Reshaping a minibinder against a PTS EIIA domain

A protein surface that mixes oily side chains with polar and charged ones poses a chemical problem. A binder profits from covering the oily parts, but each polar group it buries loses water and needs a new partner. Here the surface belongs to a PTS EIIA type-1 domain-containing protein from Fusobacteriota, and the design is a helical minibinder of 92 residues.

Target sequence: MSLKDVFKKNKEILIYSPLKGEVLDLNKVPDNVFTSNIIGDGCAIIPEPGEICAPISSKVEIFKTNHLLIFEPKKGVYIVIHFGVGTSLLGGKGFERIVELSPKKMVEAGDKLVSYDLDYLKENAKSIITPIIISDDNVDHIELLVNPGGKVDIGTPLMKVTLK

Starting binder sequence: MDELMAKVFEALKAGNIKKAESLLISVKGIDKGMVRILALLVNDYPDMGADEFFKSEETREFIRDIIEKLKKVEGQEELVERLEKAVEKAEQ

Backbone model:
């Protein structure tokens, strides 16, 4: 393995699906902050009933309302899971924290973090469509490993991120 | 509220991410990803003003993470102190 091959591998991040559901293009999310790519690039999932699980082993910030999860697998690289649209305004209703984070806030890929009441969220949020975004200026490109319309389970390889 | 953070909030509220980035890029320890997450939070809580935003329970965890990262940067003690005072006051 050459030094160039080692640097190439260190520039790649594999993201596993945090949700069971159907993959969508990010441009299908009904909120301009996501479709404009201002936050970053990625994809979205139409979730099926289940839990939000860690897409990667890393430090995590789970907001008190449980609708927003931010993972930092590398310094300055953020993976953002924003469950649904308009869900911030529900004050945590429809979500339940099921993980008990250590003080270091480290999780392993596949760990169950938050449960959601999909029926409640369908009734009370603008949308259940859930963007999964890489917020980093150093992203060279993102390879979607499941085509839009495809089904995923927890732990299905979802995106491969190549950093600049 | 810190004059810098108020300018950052105003830029984010206006949708001017690049201005917010330029205001913060000189602050060692803050990266562009953090600024974009701040923009997301401003969008999530459209009725919050600057004081409420930086003191709110909804944003507190992320603001504390910013403060933690800034503590690792020499020469940012005044900004860290101002942010810590804002968070502490909100918790009182």

Every structure and binding outcome described here is computed rather than measured.

At the start, the binder's third helix lays I37, L40 and L41 across a hydrophobic patch that includes target F34, F63, L68 and I70. Its fifth helix faces the charged target residues K59, E61, K64 and E72. Each step makes substitutions in the incumbent, the best design so far, and only improvements are carried forward.

Step 1 makes Y45L in the loop after the binder's third helix, where tyrosine rests against target S88. The variant is predicted to engage the target less strongly than the incumbent and is dropped. Leucine finds no lasting contact, and binder N43 loses its hydrogen bond to target D31. The larger ring may reach a surface that leucine cannot.

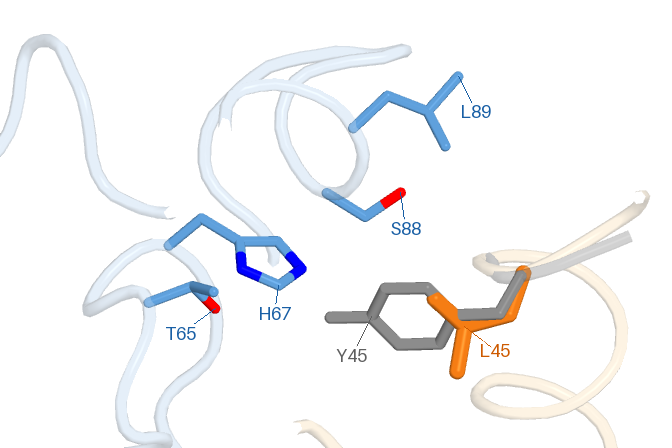
Y45L beside target T65, H67, S88 and L89, with the old side chain gray, the new one orange and target residues blue. In every panel, a dashed line is a polar contact in that particular model; the text counts only contacts that most of the models share.

Step 2 makes Q76K at a binder loop position with no stable target contact. This is predicted to make a tighter binder, which becomes the incumbent. Lysine does not engage the target either, and binder M34 leaves target Y78, so the contacts do not explain the gain.

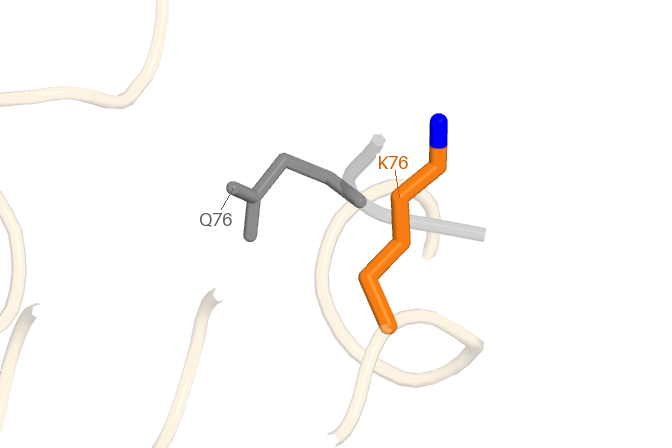
Q76K, with the old binder laid onto the new pose and no target residue near enough to draw.

Step 3 makes E61Q in the binder's fifth helix, where glutamate only grazes target K64. The prediction is a much worse binder, and the incumbent stays. Glutamine hydrogen bonds to target E61 and the backbone of target I62, but binder F62 loses its packing against target I70. The new bonds may not pay for the accompanying rearrangement.

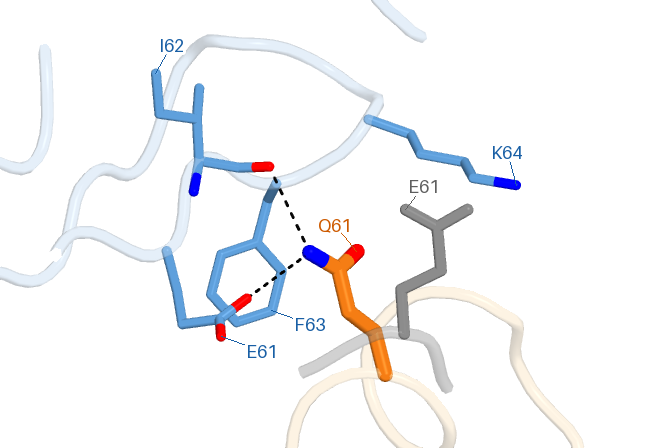
E61Q beside target E61, I62, F63 and K64.

Step 4 makes E61Q+K69R, both in the fifth helix. Binder E61 brushes target K64, while K69 has no regular partner in the incumbent. By comparison, the variant shows a large loss of predicted affinity and is set aside. Arginine forms a salt bridge with target E72, and glutamine merely skims target K64. An added salt bridge evidently does not guarantee a gain, and the contacts leave the loss unexplained.

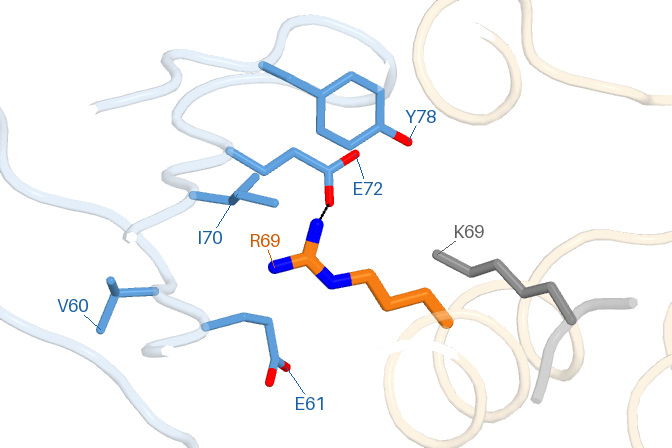
K69R near target E61, I70, E72 and Y78, with the old binder laid onto the new pose.

Step 5 makes S56V+E61Q+D65S+K69R, in the fifth helix and the loop before it. Of the old residues, only E61 has even a glancing contact, with target K64. With these substitutions, computed binding goes up, and all four enter the incumbent.

Binder Q61 now lies against target E61 and F63, hydrogen bonding to that glutamate and to the backbone of target I62 and K64. Binder R69 pairs with target E72 and both packs against and hydrogen bonds to target Y78, while binder E58 gains contacts with target F63 and T65. V56 makes no persistent contact and S65 hardly reaches target E61, yet these two are all that separate this variant from that of step 4. Removing the charge of D65 near target glutamates may let the helix settle, but neither substitution is tested alone.

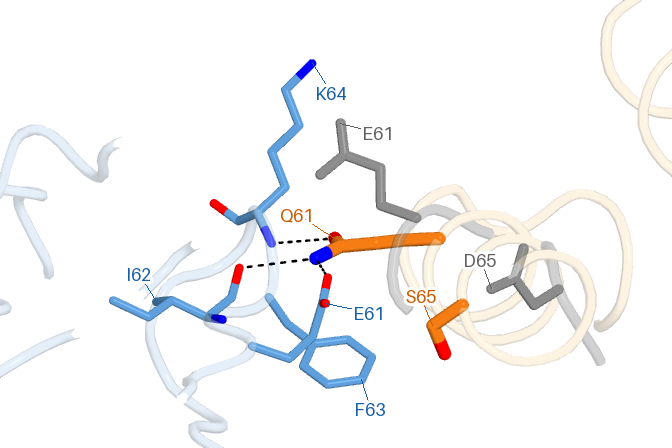
E61Q and D65S beside target E61, I62, F63 and K64.

Step 6 makes L40E in the third helix, where leucine sits against target F34 and H82. Predicted affinity goes down sharply, so leucine stays. Glutamate retains only a faint touch on target V80, and binder R36 loses its salt bridge to target D137. A carboxylate is costly to strip of water, and this largely oily patch probably offers little in return.

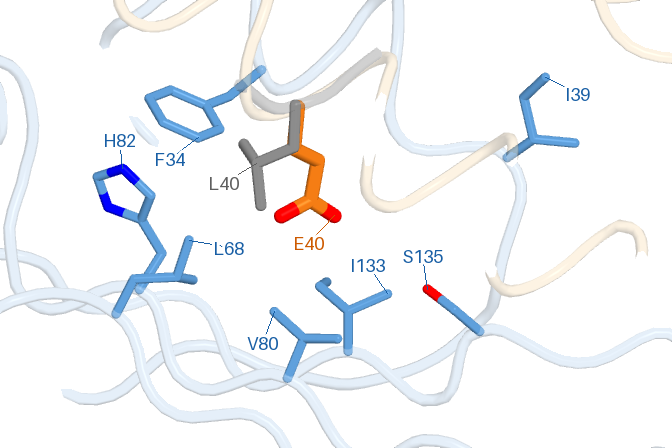
L40E among target F34, I39, L68, V80 and H82.

Step 7 makes D31H+L40K. Binder D31, in a loop, touches and hydrogen bonds to target Y78, while L40 covers target F34 and H82. The variant is predicted to engage the target far less strongly than the incumbent and is discarded. It cannot be placed reliably, so its contacts are unknown. Burying a charge at position 40 is a plausible cause, though D31H may contribute.

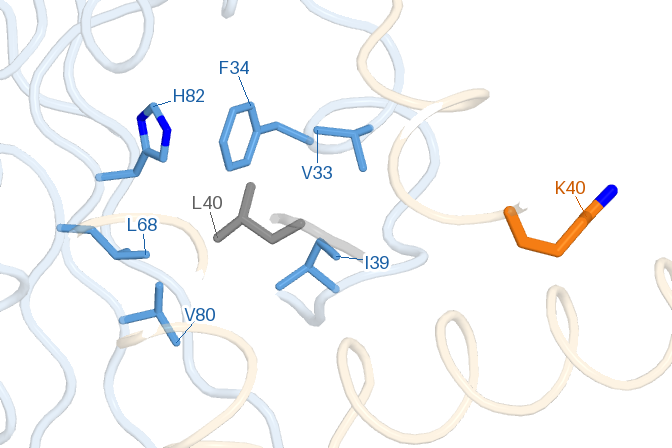
L40K near target F34, L68 and H82, with the variant laid onto the earlier design's pose.

Step 8 makes L40Y+Y45Q, replacing the leucine on target F34 and H82 and the tyrosine on target S88 and L89. The pair is expected to make a much looser binder and is not kept. Y40 contacts target V33, F34 and I39 and hydrogen bonds to target H82, but Q45 scarcely meets target L89. Binder L41 loses target F63, and binder N43 loses target D31 and V33. The bulky ring may gain its contacts at its neighbours' expense, although either substitution could be responsible.

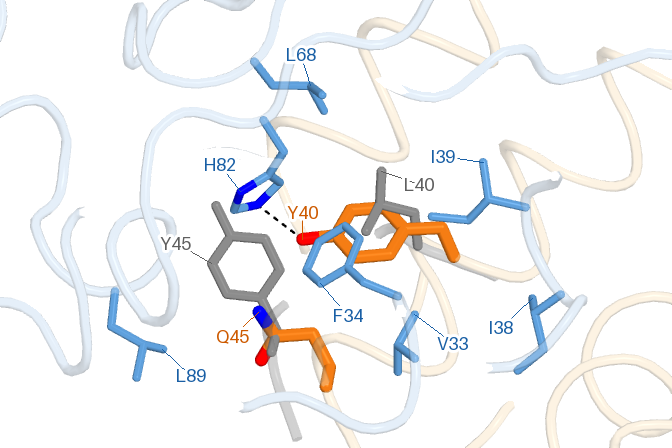
L40Y and Y45Q with target V33, F34, I39, H82 and L89.

Step 9 makes D44T at the end of the third helix. Aspartate hydrogen bonds to target H67 and H82 and has a backbone hydrogen bond with target S88. The model points to a much worse binder, so D44 remains. Threonine only brushes S88, and the histidine bonds vanish. A small neutral side chain probably cannot replace a carboxylate that bridges the histidines.

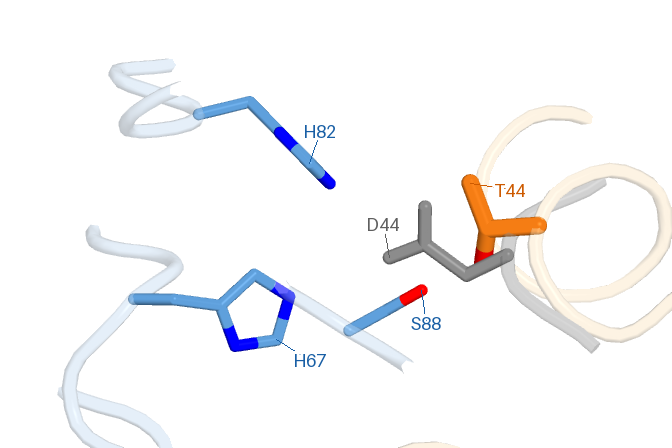
D44T beside target H67, H82 and S88.

Step 10 makes Q61K, removing the glutamine that rests on target F63 and bonds to target E61 and the I62 and K64 backbone. Compared with the incumbent, the variant shows a large loss of computed affinity and is rejected. Despite the nearby glutamate, lysine finds no stable partner, and binder E58 loses target T65. An amide both donates and accepts hydrogen bonds, whereas lysine only donates, which may suit this stretch of backbone poorly.

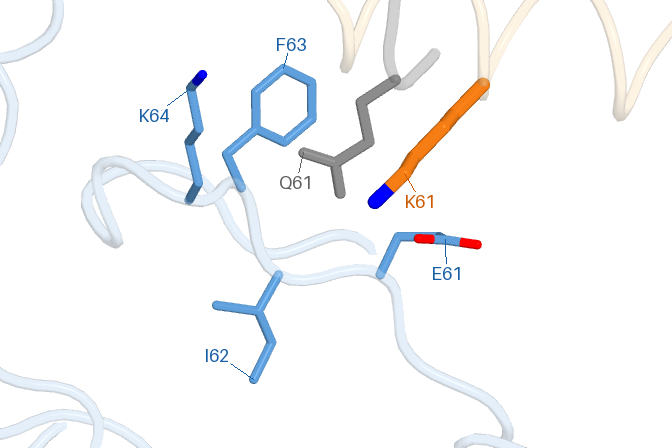
Q61K beside target E61, I62, F63 and K64.

Step 11 makes K76Q, reversing step 2 at a loop position that still has no settled target contact. With glutamine restored, predicted binding goes up, and this design becomes the incumbent. Q76 also stays off the target, and binder D31 now lies near the like charge of target E72. Neither observation explains the gain. Opposite substitutions have each won in different backgrounds, so this position teaches no side-chain preference.

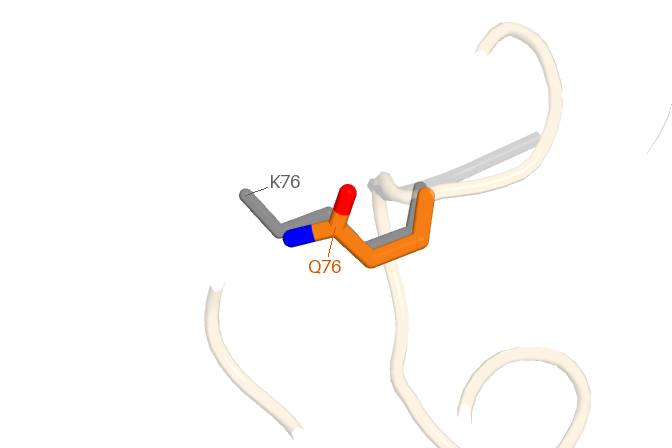
K76Q, with no target residue near enough to draw.

Step 12 makes Q61Y, again replacing the amide that bonds to target E61 and the I62 and K64 backbone. Predicted affinity goes down, and glutamine is retained. Tyrosine lies against target E61 and F63 and hydrogen bonds to target E61 and K105, but the backbone bonds are gone. Its own contacts may compensate only in part.

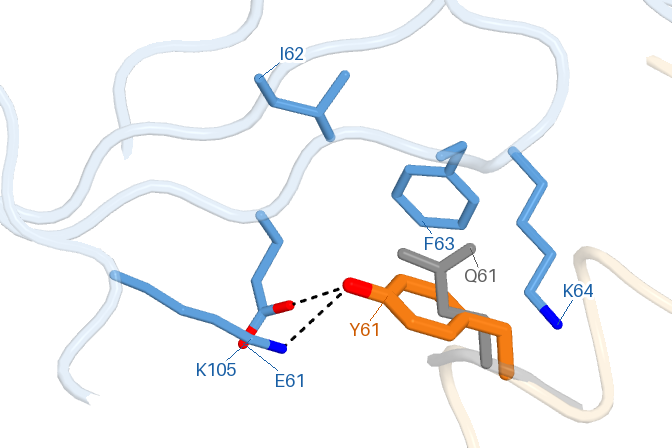
Q61Y beside target E61, I62, F63, K64 and K105.

Step 13 makes L40Y alone, where leucine now nestles against target F34, L68 and H82. The modelled variant engages the target far less strongly than the incumbent, which stands. Tyrosine keeps F34 and H82 but trades L68 for target I39. This substitution is thus harmful without Y45Q, perhaps because a rigid ring with a polar tip fits the patch poorly.

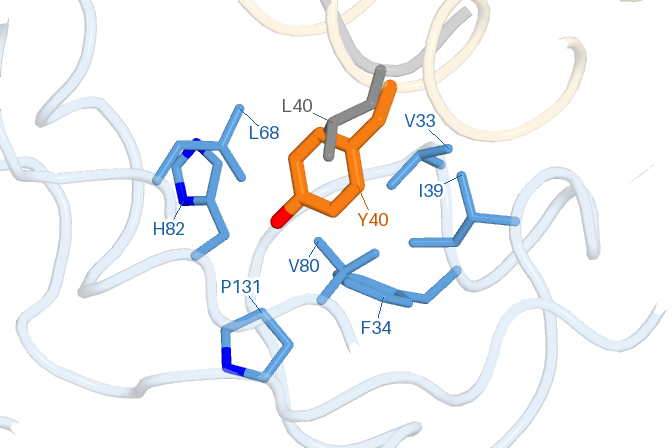
L40Y among target F34, I39, L68 and H82.

Step 14 makes D44V+Y45G, replacing the aspartate bonded to target H67 and H82 and the tyrosine against target S88 and L89. This is predicted to make a far looser binder, and neither substitution is kept. Valine meets target F34 but cannot bond to the histidines, and glycine hardly reaches S88 and L89. The result agrees with steps 1 and 9, without showing each substitution's share.

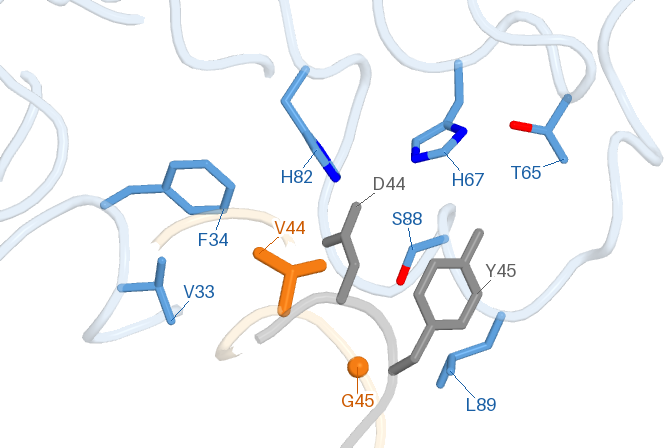
D44V and Y45G with target F34, H67, H82, S88 and L89.

Step 15 makes I25L+K32P. Binder I25, in the second helix, has no consistent target contact, while K32, at the start of the third, forms a salt bridge with target D137. The prediction is a better binder, and both join the incumbent. Proline still leans on D137 without the salt bridge, L25 remains off the interface, and binder E58 gains a hydrogen bond to the backbone of target T65. Proline often suits a helix's first turn and may steady this one, but L25 could instead improve packing within the binder.

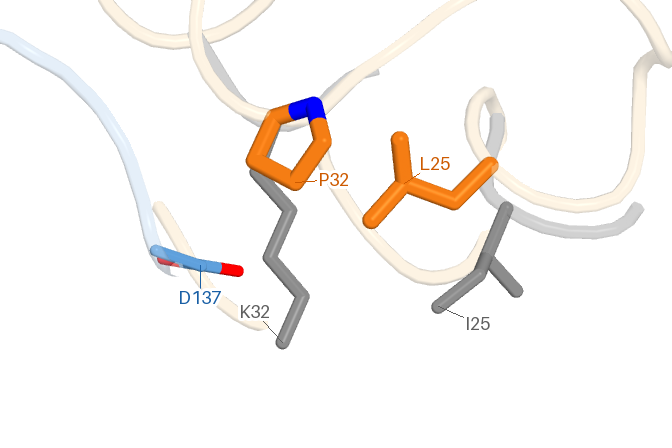
K32P and I25L, with target D137.

Step 16 makes L40M+Q61M+S65Y+R69M. Binder L40 covers target F34, L68 and H82, and Q61 bonds to target E61 and the adjoining backbone. Binder S65 grazes that glutamate, and R69 holds target E72 and Y78. Against the incumbent, the variant shows a large loss of predicted affinity and is dropped. M40 spreads to target I39 and V80, and Y65 takes over contacts with E72 and Y78, but M61 keeps only target F63 and M69 disengages. Lost polar bonds may outweigh the wider packing, though no single substitution can be blamed.

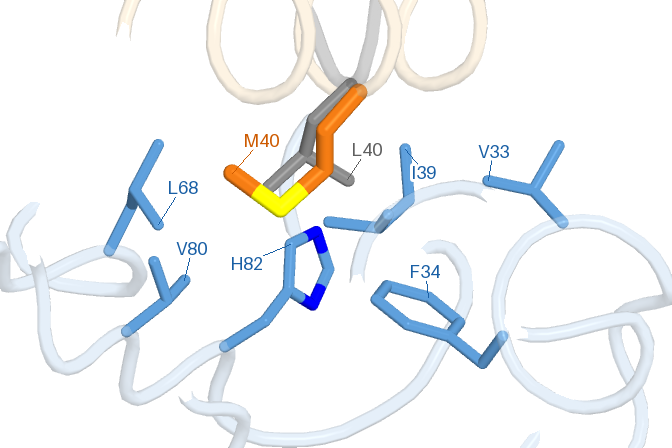
L40M among target F34, I39, L68, V80 and H82.

Step 17 makes D44L, removing the carboxylate that links target H67 and H82. With leucine there, computed binding falls steeply, so the incumbent holds. Leucine touches H82 without hydrogen bonding, and binder L40 loses target L68 and H82. As with threonine and valine, the likely cost is depriving the histidines of their partner.

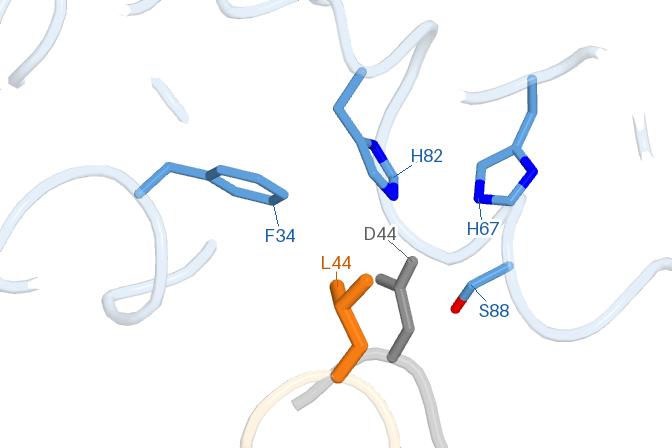
D44L beside target F34, H67, H82 and S88.

Step 18 makes P32Y, where proline rests on target D137. Predicted affinity stays about the same, and proline is kept. Tyrosine also lies against D137, while binder S65 gains a hydrogen bond to target E61 and binder E58 loses those to target T65. These changes may offset each other, and the position appears to tolerate quite different shapes.

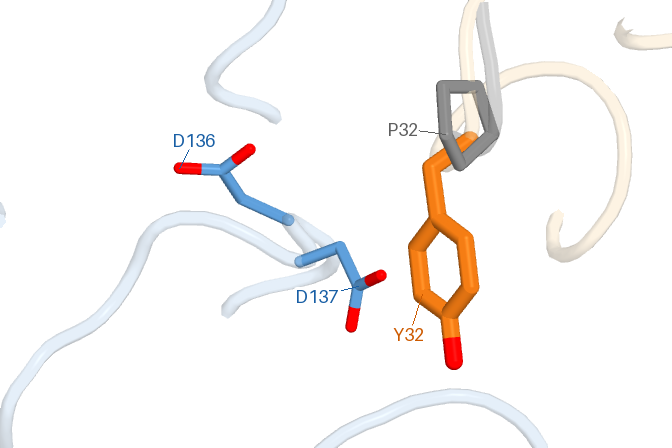
P32Y beside target D136 and D137.

The best design overall is that of step 15. It carries I25L+K32P+S56V+E61Q+D65S+K69R and is predicted to bind far better than the start, with a confidently modelled interface.

Final binder sequence: MDELMAKVFEALKAGNIKKAESLLLSVKGIDPGMVRILALLVNDYPDMGADEFFKVEETRQFIRSIIERLKKVEGQEELVERLEKAVEKAEQ

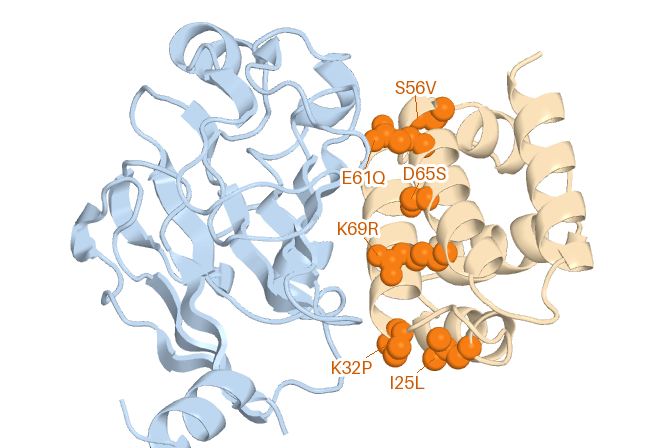
The final complex, with the target pale blue, the binder pale orange and side chains that differ from the start as orange spheres.

For this target, the predictions favor a compact hydrophobic side chain, leucine, at binder position 40 against target F34, L68 and H82. They also favor aspartate at 44 to bridge target H67 and H82, and tyrosine at 45 beside target S88. Binder I37, L41 and F62 supply further hydrophobic contact, though they are never varied.

Along the fifth helix, they favor glutamine at 61 bonding to the target backbone and arginine at 69 reaching target E72 and Y78, a pair that helps here only alongside V56 and S65. Position 32 seems permissive. The predictions argue against charge or tyrosine at 40, against losing the carboxylate at 44, and against trading an established glutamine's backbone bonds at 61 for positive charge or bulk.